# Reading a nanobody interface on an XRE-family regulator

The surface this nanobody covers is a helix near the target's N terminus, the loop that follows it, and a neighboring patch from later in the chain. The target is a Bacillales DNA-binding transcriptional regulator with an XRE-family helix-turn-helix domain, and the sequence may represent just one domain.

Target: MRHWLIIARTEGEVSFTQEEIATKVNVKRQYYGMIEKGTRTPSVSLAKRIANILNFNWVIFFDSKGNNMLLSEADLHRKSEYKSDIS

Starting nanobody: QVQLVESGGGLVQAGDSLRLACAASGITFSRYSMGWFRQAPGKEREYIARIIPFDGRTYYADSVKGRYTISRDNAKNTAYLQMNSLKPEDTANYYCAAREPSPDRRDLYRFDYWGQGTQVTVSS

Computed backbone of the complex, before any changes:
């Protein structure tokens, strides 16, 4: 279950249904649902389209550590914060 | 049982800063969106700010943008509201709120759990 994706869809700047996102990225709602459940991994092209609509960094789809997310290019150094003791 | 307890309110002068805290219990805090609202006497409750759980993105009402900063500390189960350049019109009871995660599209300003409020009074 990609909880971060569910939050990005439902609680971002606007709130979308699965159907609305699926339509915008030209996939079936059920296929988008499998992406949210984590049973399917989107292509890089599809990941970029989803991320553009929901305003996050598409690279998070491919972070196999299953922990924190990249928010934007400005937040790439924040991801490395979890690997270093800078606080 | 979910509880949200606000603290940090008080009487301050115009131009001052104040930091509110909201201690949460009874939820998996790191999965909840947190928000702040305020209500002045005789007025409807006003949305101020919210912070979402996974990436920490923040959203603000125009009335406070640039002056207020919402933040969270998941290790302490606490949300914060930093209020700078306070004005007499910011005088209100300030409420913390928590929003349960849901897969459904929802009204972005609807929150499920509420604190009792903390009073902020800004004198001129």
């Amino acid at each position: 279950m990609r909880h971060w994706l569910i939050i990005a869809r439902t609680e971002g700047e606007v709130s979308f249904t699965q159907e609305e996102i699926a339509t915008k990225v030209n996939v079936k709602r059920q296929y988008y649902g499998m992406i949210e459940k984590g049973t399917r991994t989107p292509s890089v092209s599809l990941a970029k389209r989803i991320a553009n609509i929901l305003n996050f960094n598409w690279v998070i789809f491919f972070d196999s550590k299953g922990n924190n997310m990249l928010l934007s290019e400005a937040d790439l150094h924040r991801k490395s914060e979890y690997k270093s003791d800078i606080s | 049982q979910v509880q949200l307890v606000e603290s940090g309110g008080g009487l301050v002068q115009a131009g001052d800063s104040l930091r509110l805290a909201c201690a949460a219990s009874g939820i998996t805090f790191s999965r909840y969106s947190m928000g702040w609202f305020r209500q002045a006497p005789g007025k409807e409750r006003e949305y101020i700010a919210r912070i979402i759980p996974f990436d920490g993105r923040t959203y603000y009402a125009d009335s406070v943008k640039g002056r207020y900063t919402i933040s969270r500390d998941n290790a302490k189960n606490t949300a914060y509201l930093q209020m700078n350049s306070l004005k007499p019109e910011d005088t209100a009871n300030y409420y913390c709120a928590a929003r349960e995660p849901s897969p459904d599209r929802r009204d972005l300003y609807r929150f499920d759990y509420w604190g009792q409020g903390t009073q902020v009074t800004v004198s001129s």

Nothing here is measured; structures and binding effects alike are computational predictions. Numbering runs sequentially along each chain, without an antibody scheme.

At the start, the binder's CDR2 lies against target W4 and I7, while side chains from all three CDRs surround target E11. Each trial makes one or more swaps in the parent, the best design so far.

## Trial 1: R105S

R105S, placed in the parent, shifts predicted binding unfavorably. In CDR3, R105 lies along target S15, F16 and T17 and forms a salt bridge with E20. The variant cannot be placed reliably, but serine presumably lacks the reach and charge for that job. The starting design remains the parent.

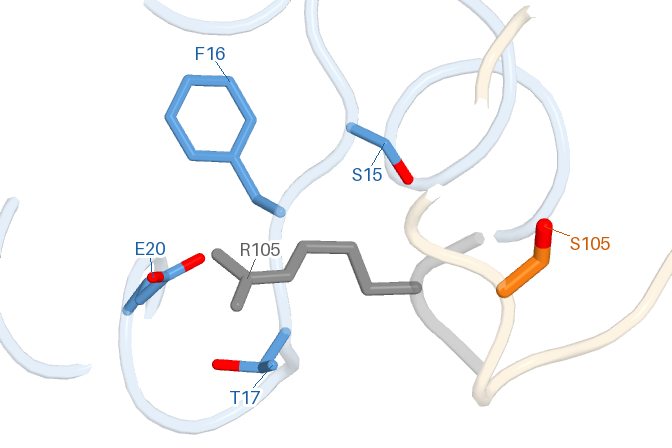
R105S laid onto the parent's pose near target S15, F16, T17 and E20, with the old side chain gray, the new one orange and target residues blue. The close-ups each come from a single predicted structure, whose polar contacts are dashed; the description keeps to bonds found in a majority of the models.

## Trial 2: R57Y and Y59H

R57Y with Y59H appears, in the model, to impair binding severely. In the parent's CDR2, R57 hydrogen-bonds to the backbone of target L54 and N55, while Y59 rests on G12 and E13 and bonds to the E13 backbone. No dependable pose emerges and the blame cannot be divided; both swaps are dropped.

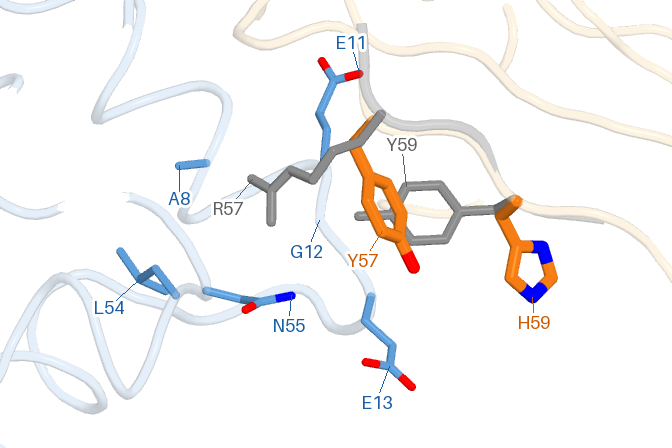
R57Y and Y59H laid onto the parent's pose near target G12, E13, L54 and N55.

## Trial 3: Y59N

Consider Y59N alone. Relative to the parent, predicted affinity is sharply lowered, and the swap is discarded. The variant's pose is uncertain. Asparagine can still hydrogen-bond, so I infer that tyrosine's length and flat ring matter against target G12, where the lack of a side chain exposes the backbone.

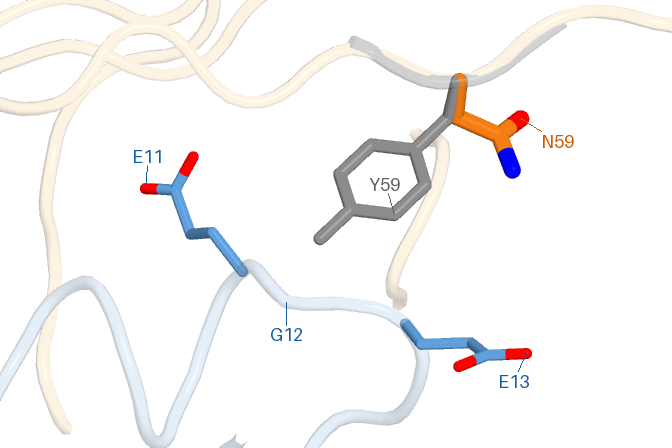
Y59N laid onto the parent's pose beside target E11, G12 and E13.

## Trial 4: R50N, R57Y and L108F

Against the target, the R50N, R57Y and L108F form is predicted to perform worse than the parent, which stays. Besides R57's bonds, this disturbs CDR2 R50, which hydrogen-bonds to the backbone of target E11 and G12, and CDR3 L108, which nestles against E11, V14 and S15. Asparagine may be too short or phenylalanine too bulky, but no trustworthy pose shows which matters.

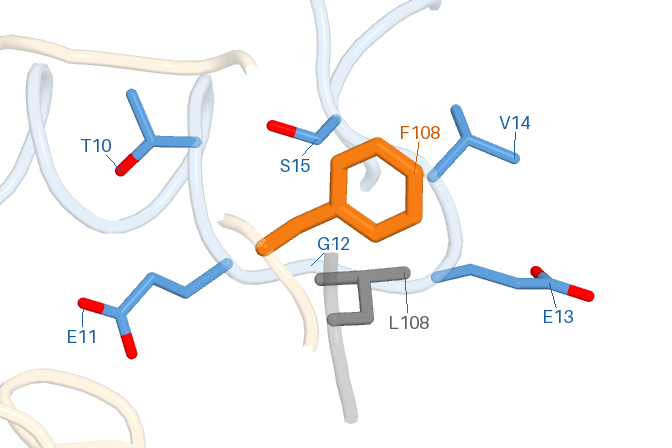
L108F laid onto the parent's pose along target T10 to S15.

## Trial 5: S33E and R105F

With S33E and R105F, the modelled complex seems far more loosely bound, and neither is kept. In CDR1, S33 hydrogen-bonds to target E11, so glutamate there would bring like charges together. Phenylalanine cannot replace the binder's salt bridge to target E20. Both explanations are inferences, since the variant has no settled placement.

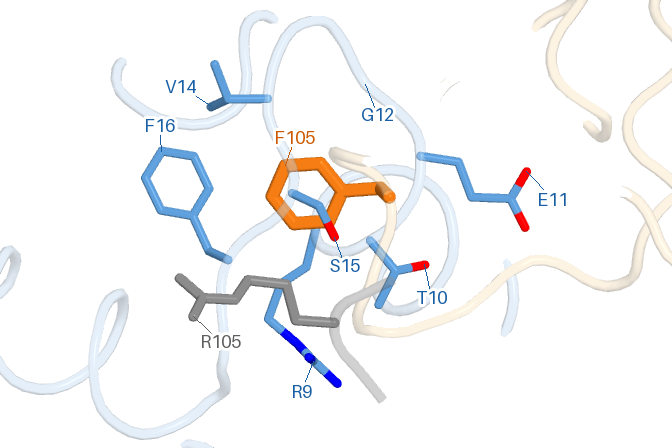
R105F laid onto the parent's pose near target V14, S15 and F16.

## Trial 6: R31Y, D104L and R105Y

What R31Y, D104L and R105Y do to predicted binding is weaken it, so the parent stands. CDR1 R31 has no lasting contact to lose, and CDR3 D104 only grazes target T10. That makes the loss of R105 the natural suspect, though the swaps are not separated and the new pose is unreliable.

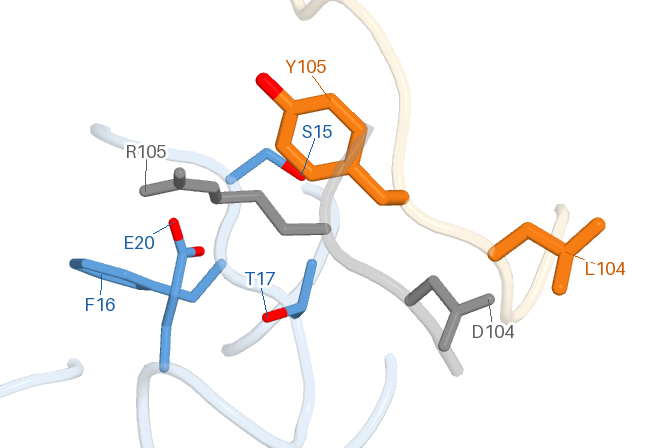
R105Y and D104L shown with target S15, F16, T17 and E20.

## Trial 7: D55F, P103S and Y109R

D55F, P103S and Y109R, placed in the parent, shift predicted binding favorably, and all three are carried forward. In CDR2, D55 makes no stable contact, whereas F55 sits against target W4, I7, A8 and F56. In CDR3, S103 loses proline's backbone bond to target R9 and just brushes T10; position 109 has no steady contact either way.

The pose moves, and binder R31 gains a hydrogen bond to target H3. Covering a hydrophobic patch with an aromatic ring is the likeliest benefit, although no variant isolates it.

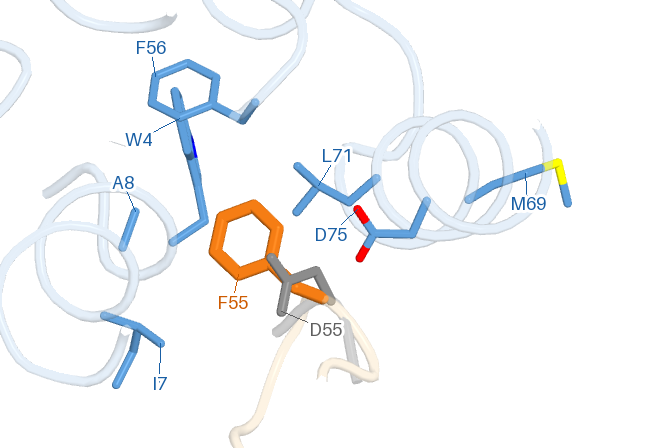
D55F shown with target W4, I7, A8 and F56.

## Trial 8: P53H, Y59I and L108M

P53H, Y59I and L108M together appear to impair computed binding greatly and are dropped. The parent's P53, in CDR2, touches target I7, its Y59 covers G12 and E13, and its L108 meets E11, V14 and S15. The variant cannot be positioned with confidence. Losing the tyrosine might suffice, given Y59N, but the other swaps could contribute.

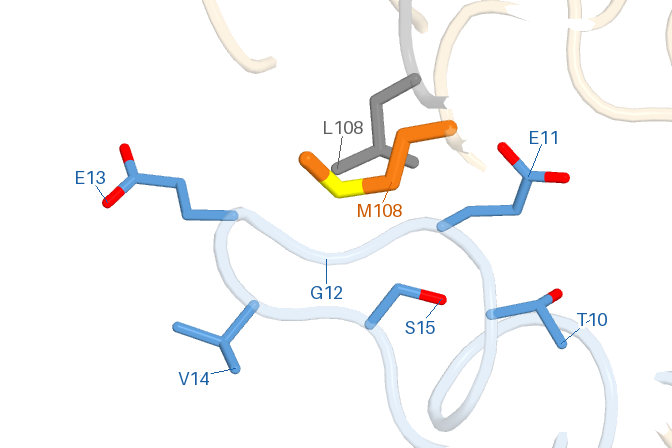
L108M shown with the target stretch from T10 to S15.

## Trial 9: P53A and F54L

Consider P53A with F54L, both in CDR2. Predicted affinity is lowered relative to the parent, which is retained. Alanine scarcely reaches target I7, and leucine meets A8 where phenylalanine covered H3, W4 and I7. Binder I52 also loses target I7, and binder F55 loses W4 and I7. The smaller side chains seem to loosen the whole hydrophobic cluster.

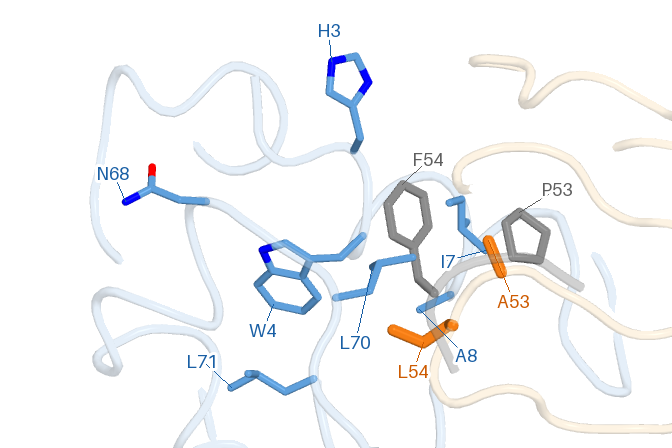
F54L and P53A shown with target H3, W4, I7 and A8.

## Trial 10: S103D, R105D and L108P

Against the target, the S103D, R105D and L108P form performs worse in the prediction and is set aside. In a shifted pose, binder D103 and D105 make backbone hydrogen bonds to target R9 and S15, and binder F55 trades I7 for I60.

R105 only skims target S15 in this parent, so a broken salt bridge is not the explanation. Proline keeps target E11 but loses V14 and S15, and the added negative charge probably suits this acidic region poorly.

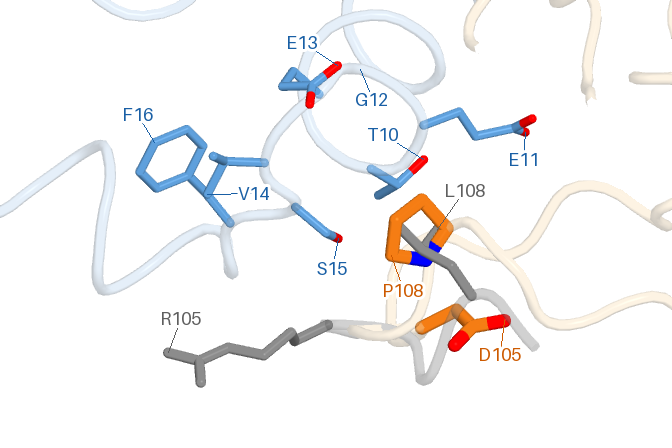
L108P and R105D shown with target E11, V14, S15 and F16.

## Trial 11: S33L and R57L

With S33L and R57L, the predicted complex seems much more loosely bound, so the parent stays. Binder L33 touches target E11 without serine's hydrogen bond, and L57 gives up the backbone bonds to target L54 and N55 for a glancing contact with L76.

As the pose shifts, binder S102 gains backbone bonds to target T10 and E11, but binder R31 and P53 lose H3 and I7. Leaving polar target groups without their partners is a plausible cost.

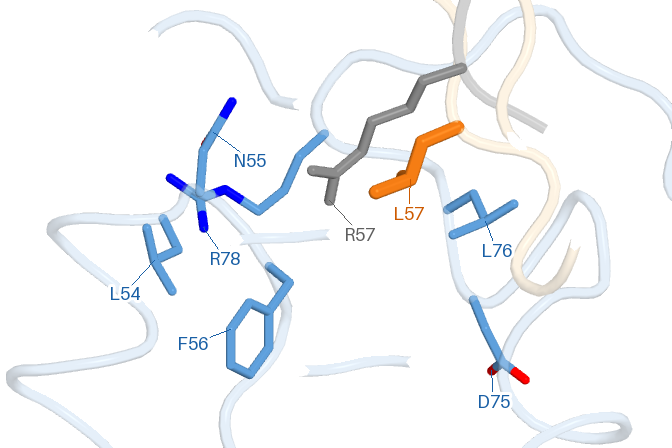
R57L shown with target L54, N55, F56 and L76.

## Trial 12: D104E

What D104E does to predicted binding is leave it about as it is, and the swap is not adopted. Aspartate has no steady contact in this parent, and the longer glutamate merely brushes target T10. The pose shifts: binder F54 gains target A8 and F56, and F55 gains I60, while binder R31 and I52 lose H3 and I7. These exchanges may simply cancel.

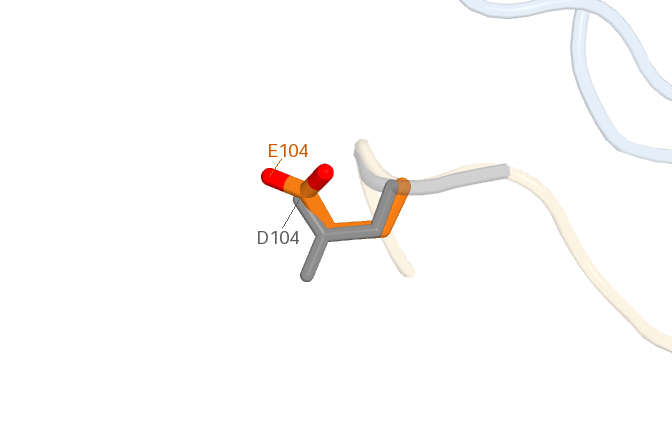
D104E, with no target residue close enough to be drawn.

## Trial 13: S103Y and R105M

S103Y and R105M, placed in the parent, shift predicted binding unfavorably and are not kept. Yet tyrosine reaches target M1 and I6 and makes a backbone bond to R9, while methionine lies along S15, F16 and T17. The pose moves and binder F55 loses target I7. That loss, or the missing positive charge, may count, but the contacts do not clearly explain the result.

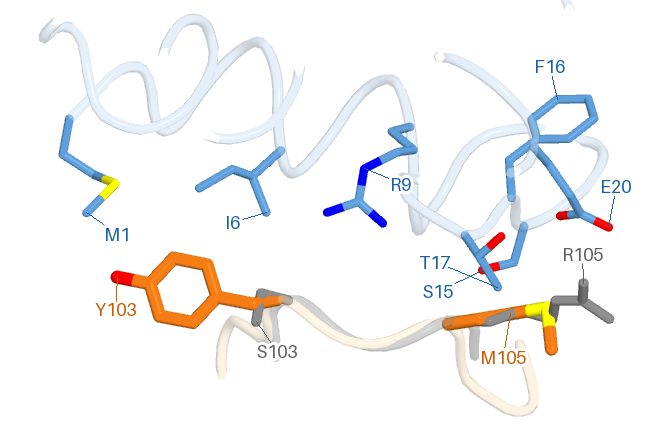
R105M and S103Y shown with target M1, I6, R9 and S15 to T17.

## Trial 14: R31S and R99H

R31S with R99H appears to improve modelled binding, and the pair enters the parent. Binder S31 lets go of target H3, and in CDR3, H99 replaces a salt bridge to target E11 with a hydrogen bond.

In the shifted pose, binder F54 leaves target H3 and I7 for A8 and F56, F55 gains I60, and I52 loses I7. Shorter side chains may let the binder seat better, but D104E gives a similar rearrangement with no predicted gain, so the cause remains open.

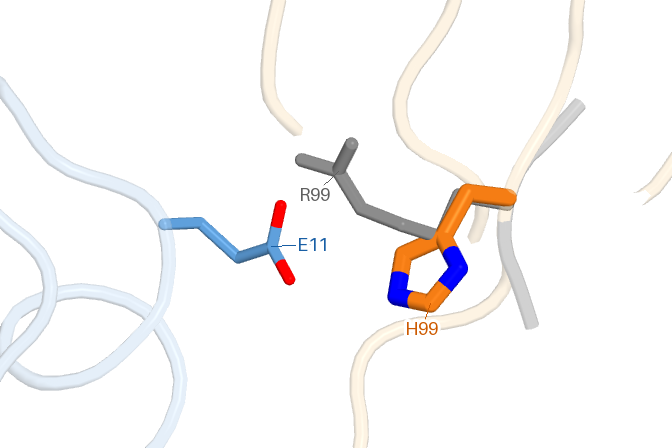
R99H shown with target E11.

## Trial 15: R57H

Consider R57H. Relative to the parent, predicted affinity is raised, and the swap is carried forward. Here arginine bonds to the backbone of target N55, touches F56 and forms a salt bridge with E73; histidine simply rests against N55.

Binder F54 moves from target A8 and F56 to I60, while binder F55 leaves I60 and gains W4 and A8. A compact polar ring perhaps lets these neighbors settle better. The tyrosine and leucine tried here came with other swaps, so they offer no clean comparison.

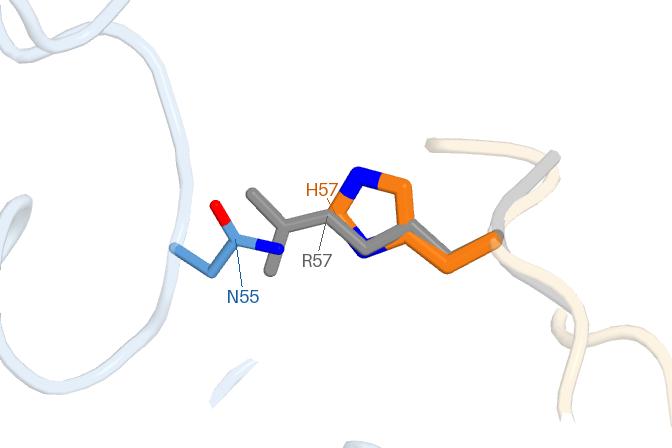
R57H beside target N55, with the old binder laid onto the new pose.

## Trial 16: S33Y

Against the target, the S33Y form is predicted to perform far worse than the parent and is rejected. Serine's hydrogen bond to target E11 gives way to an undetermined pose. Tyrosine also has a hydroxyl, so bulk is the probable trouble, consistent with the glutamate and leucine variants.

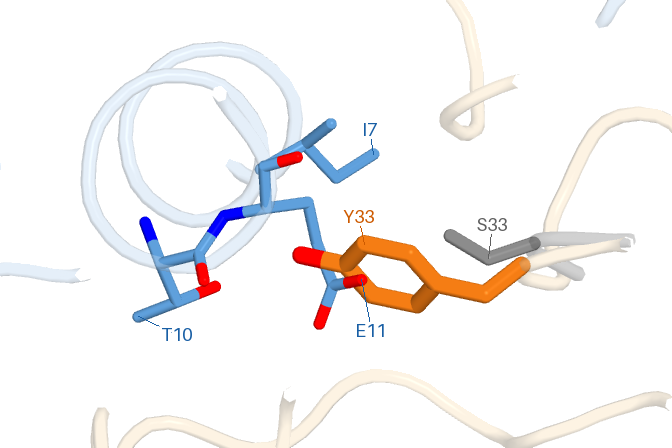
S33Y laid onto the parent's pose near target I7, T10 and E11.

## What this target wants

The best design comes from trial 15 and carries R31S, D55F, R57H, R99H, P103S and Y109R. It is predicted to bind far better than the start, with a confidently modelled interface.

Final nanobody: QVQLVESGGGLVQAGDSLRLACAASGITFSSYSMGWFRQAPGKEREYIARIIPFFGHTYYADSVKGRYTISRDNAKNTAYLQMNSLKPEDTANYYCAAHEPSSDRRDLRRFDYWGQGTQVTVSS

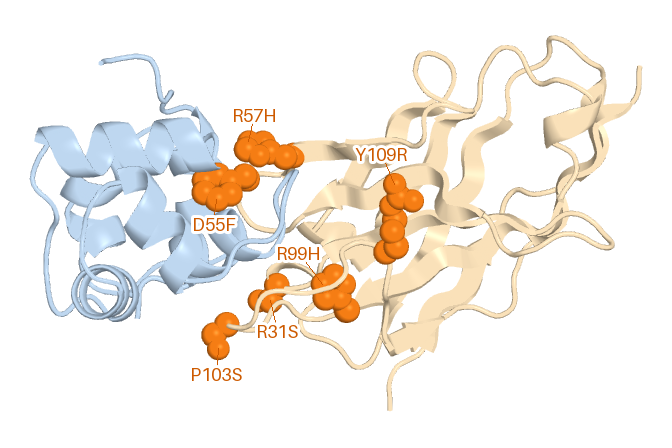
The final complex, with the target pale blue, the binder pale orange and side chains that differ from the start as orange spheres.

The predictions favor hydrophobic rings at binder positions 53 to 55: proline against target I7, and phenylalanines over W4, A8, F56 and I60. Beside them, they favor histidine at 57 against target N55.

Along the target's loop, they favor a small serine at binder position 33 for E11, tyrosine at 59 over G12 and E13, and leucine at 108 against V14 and S15, though that leucine is never changed alone. Arginines complete the interface: binder R50 bonds to the loop's backbone, R105 pairs with target E20, and R106, never varied, pairs with E11.

The changes to avoid, on these predictions, are enlarging S33, replacing Y59 or R105, and shrinking P53 and F54 together. Extra contacts or salt bridges alone do not guarantee better predicted binding.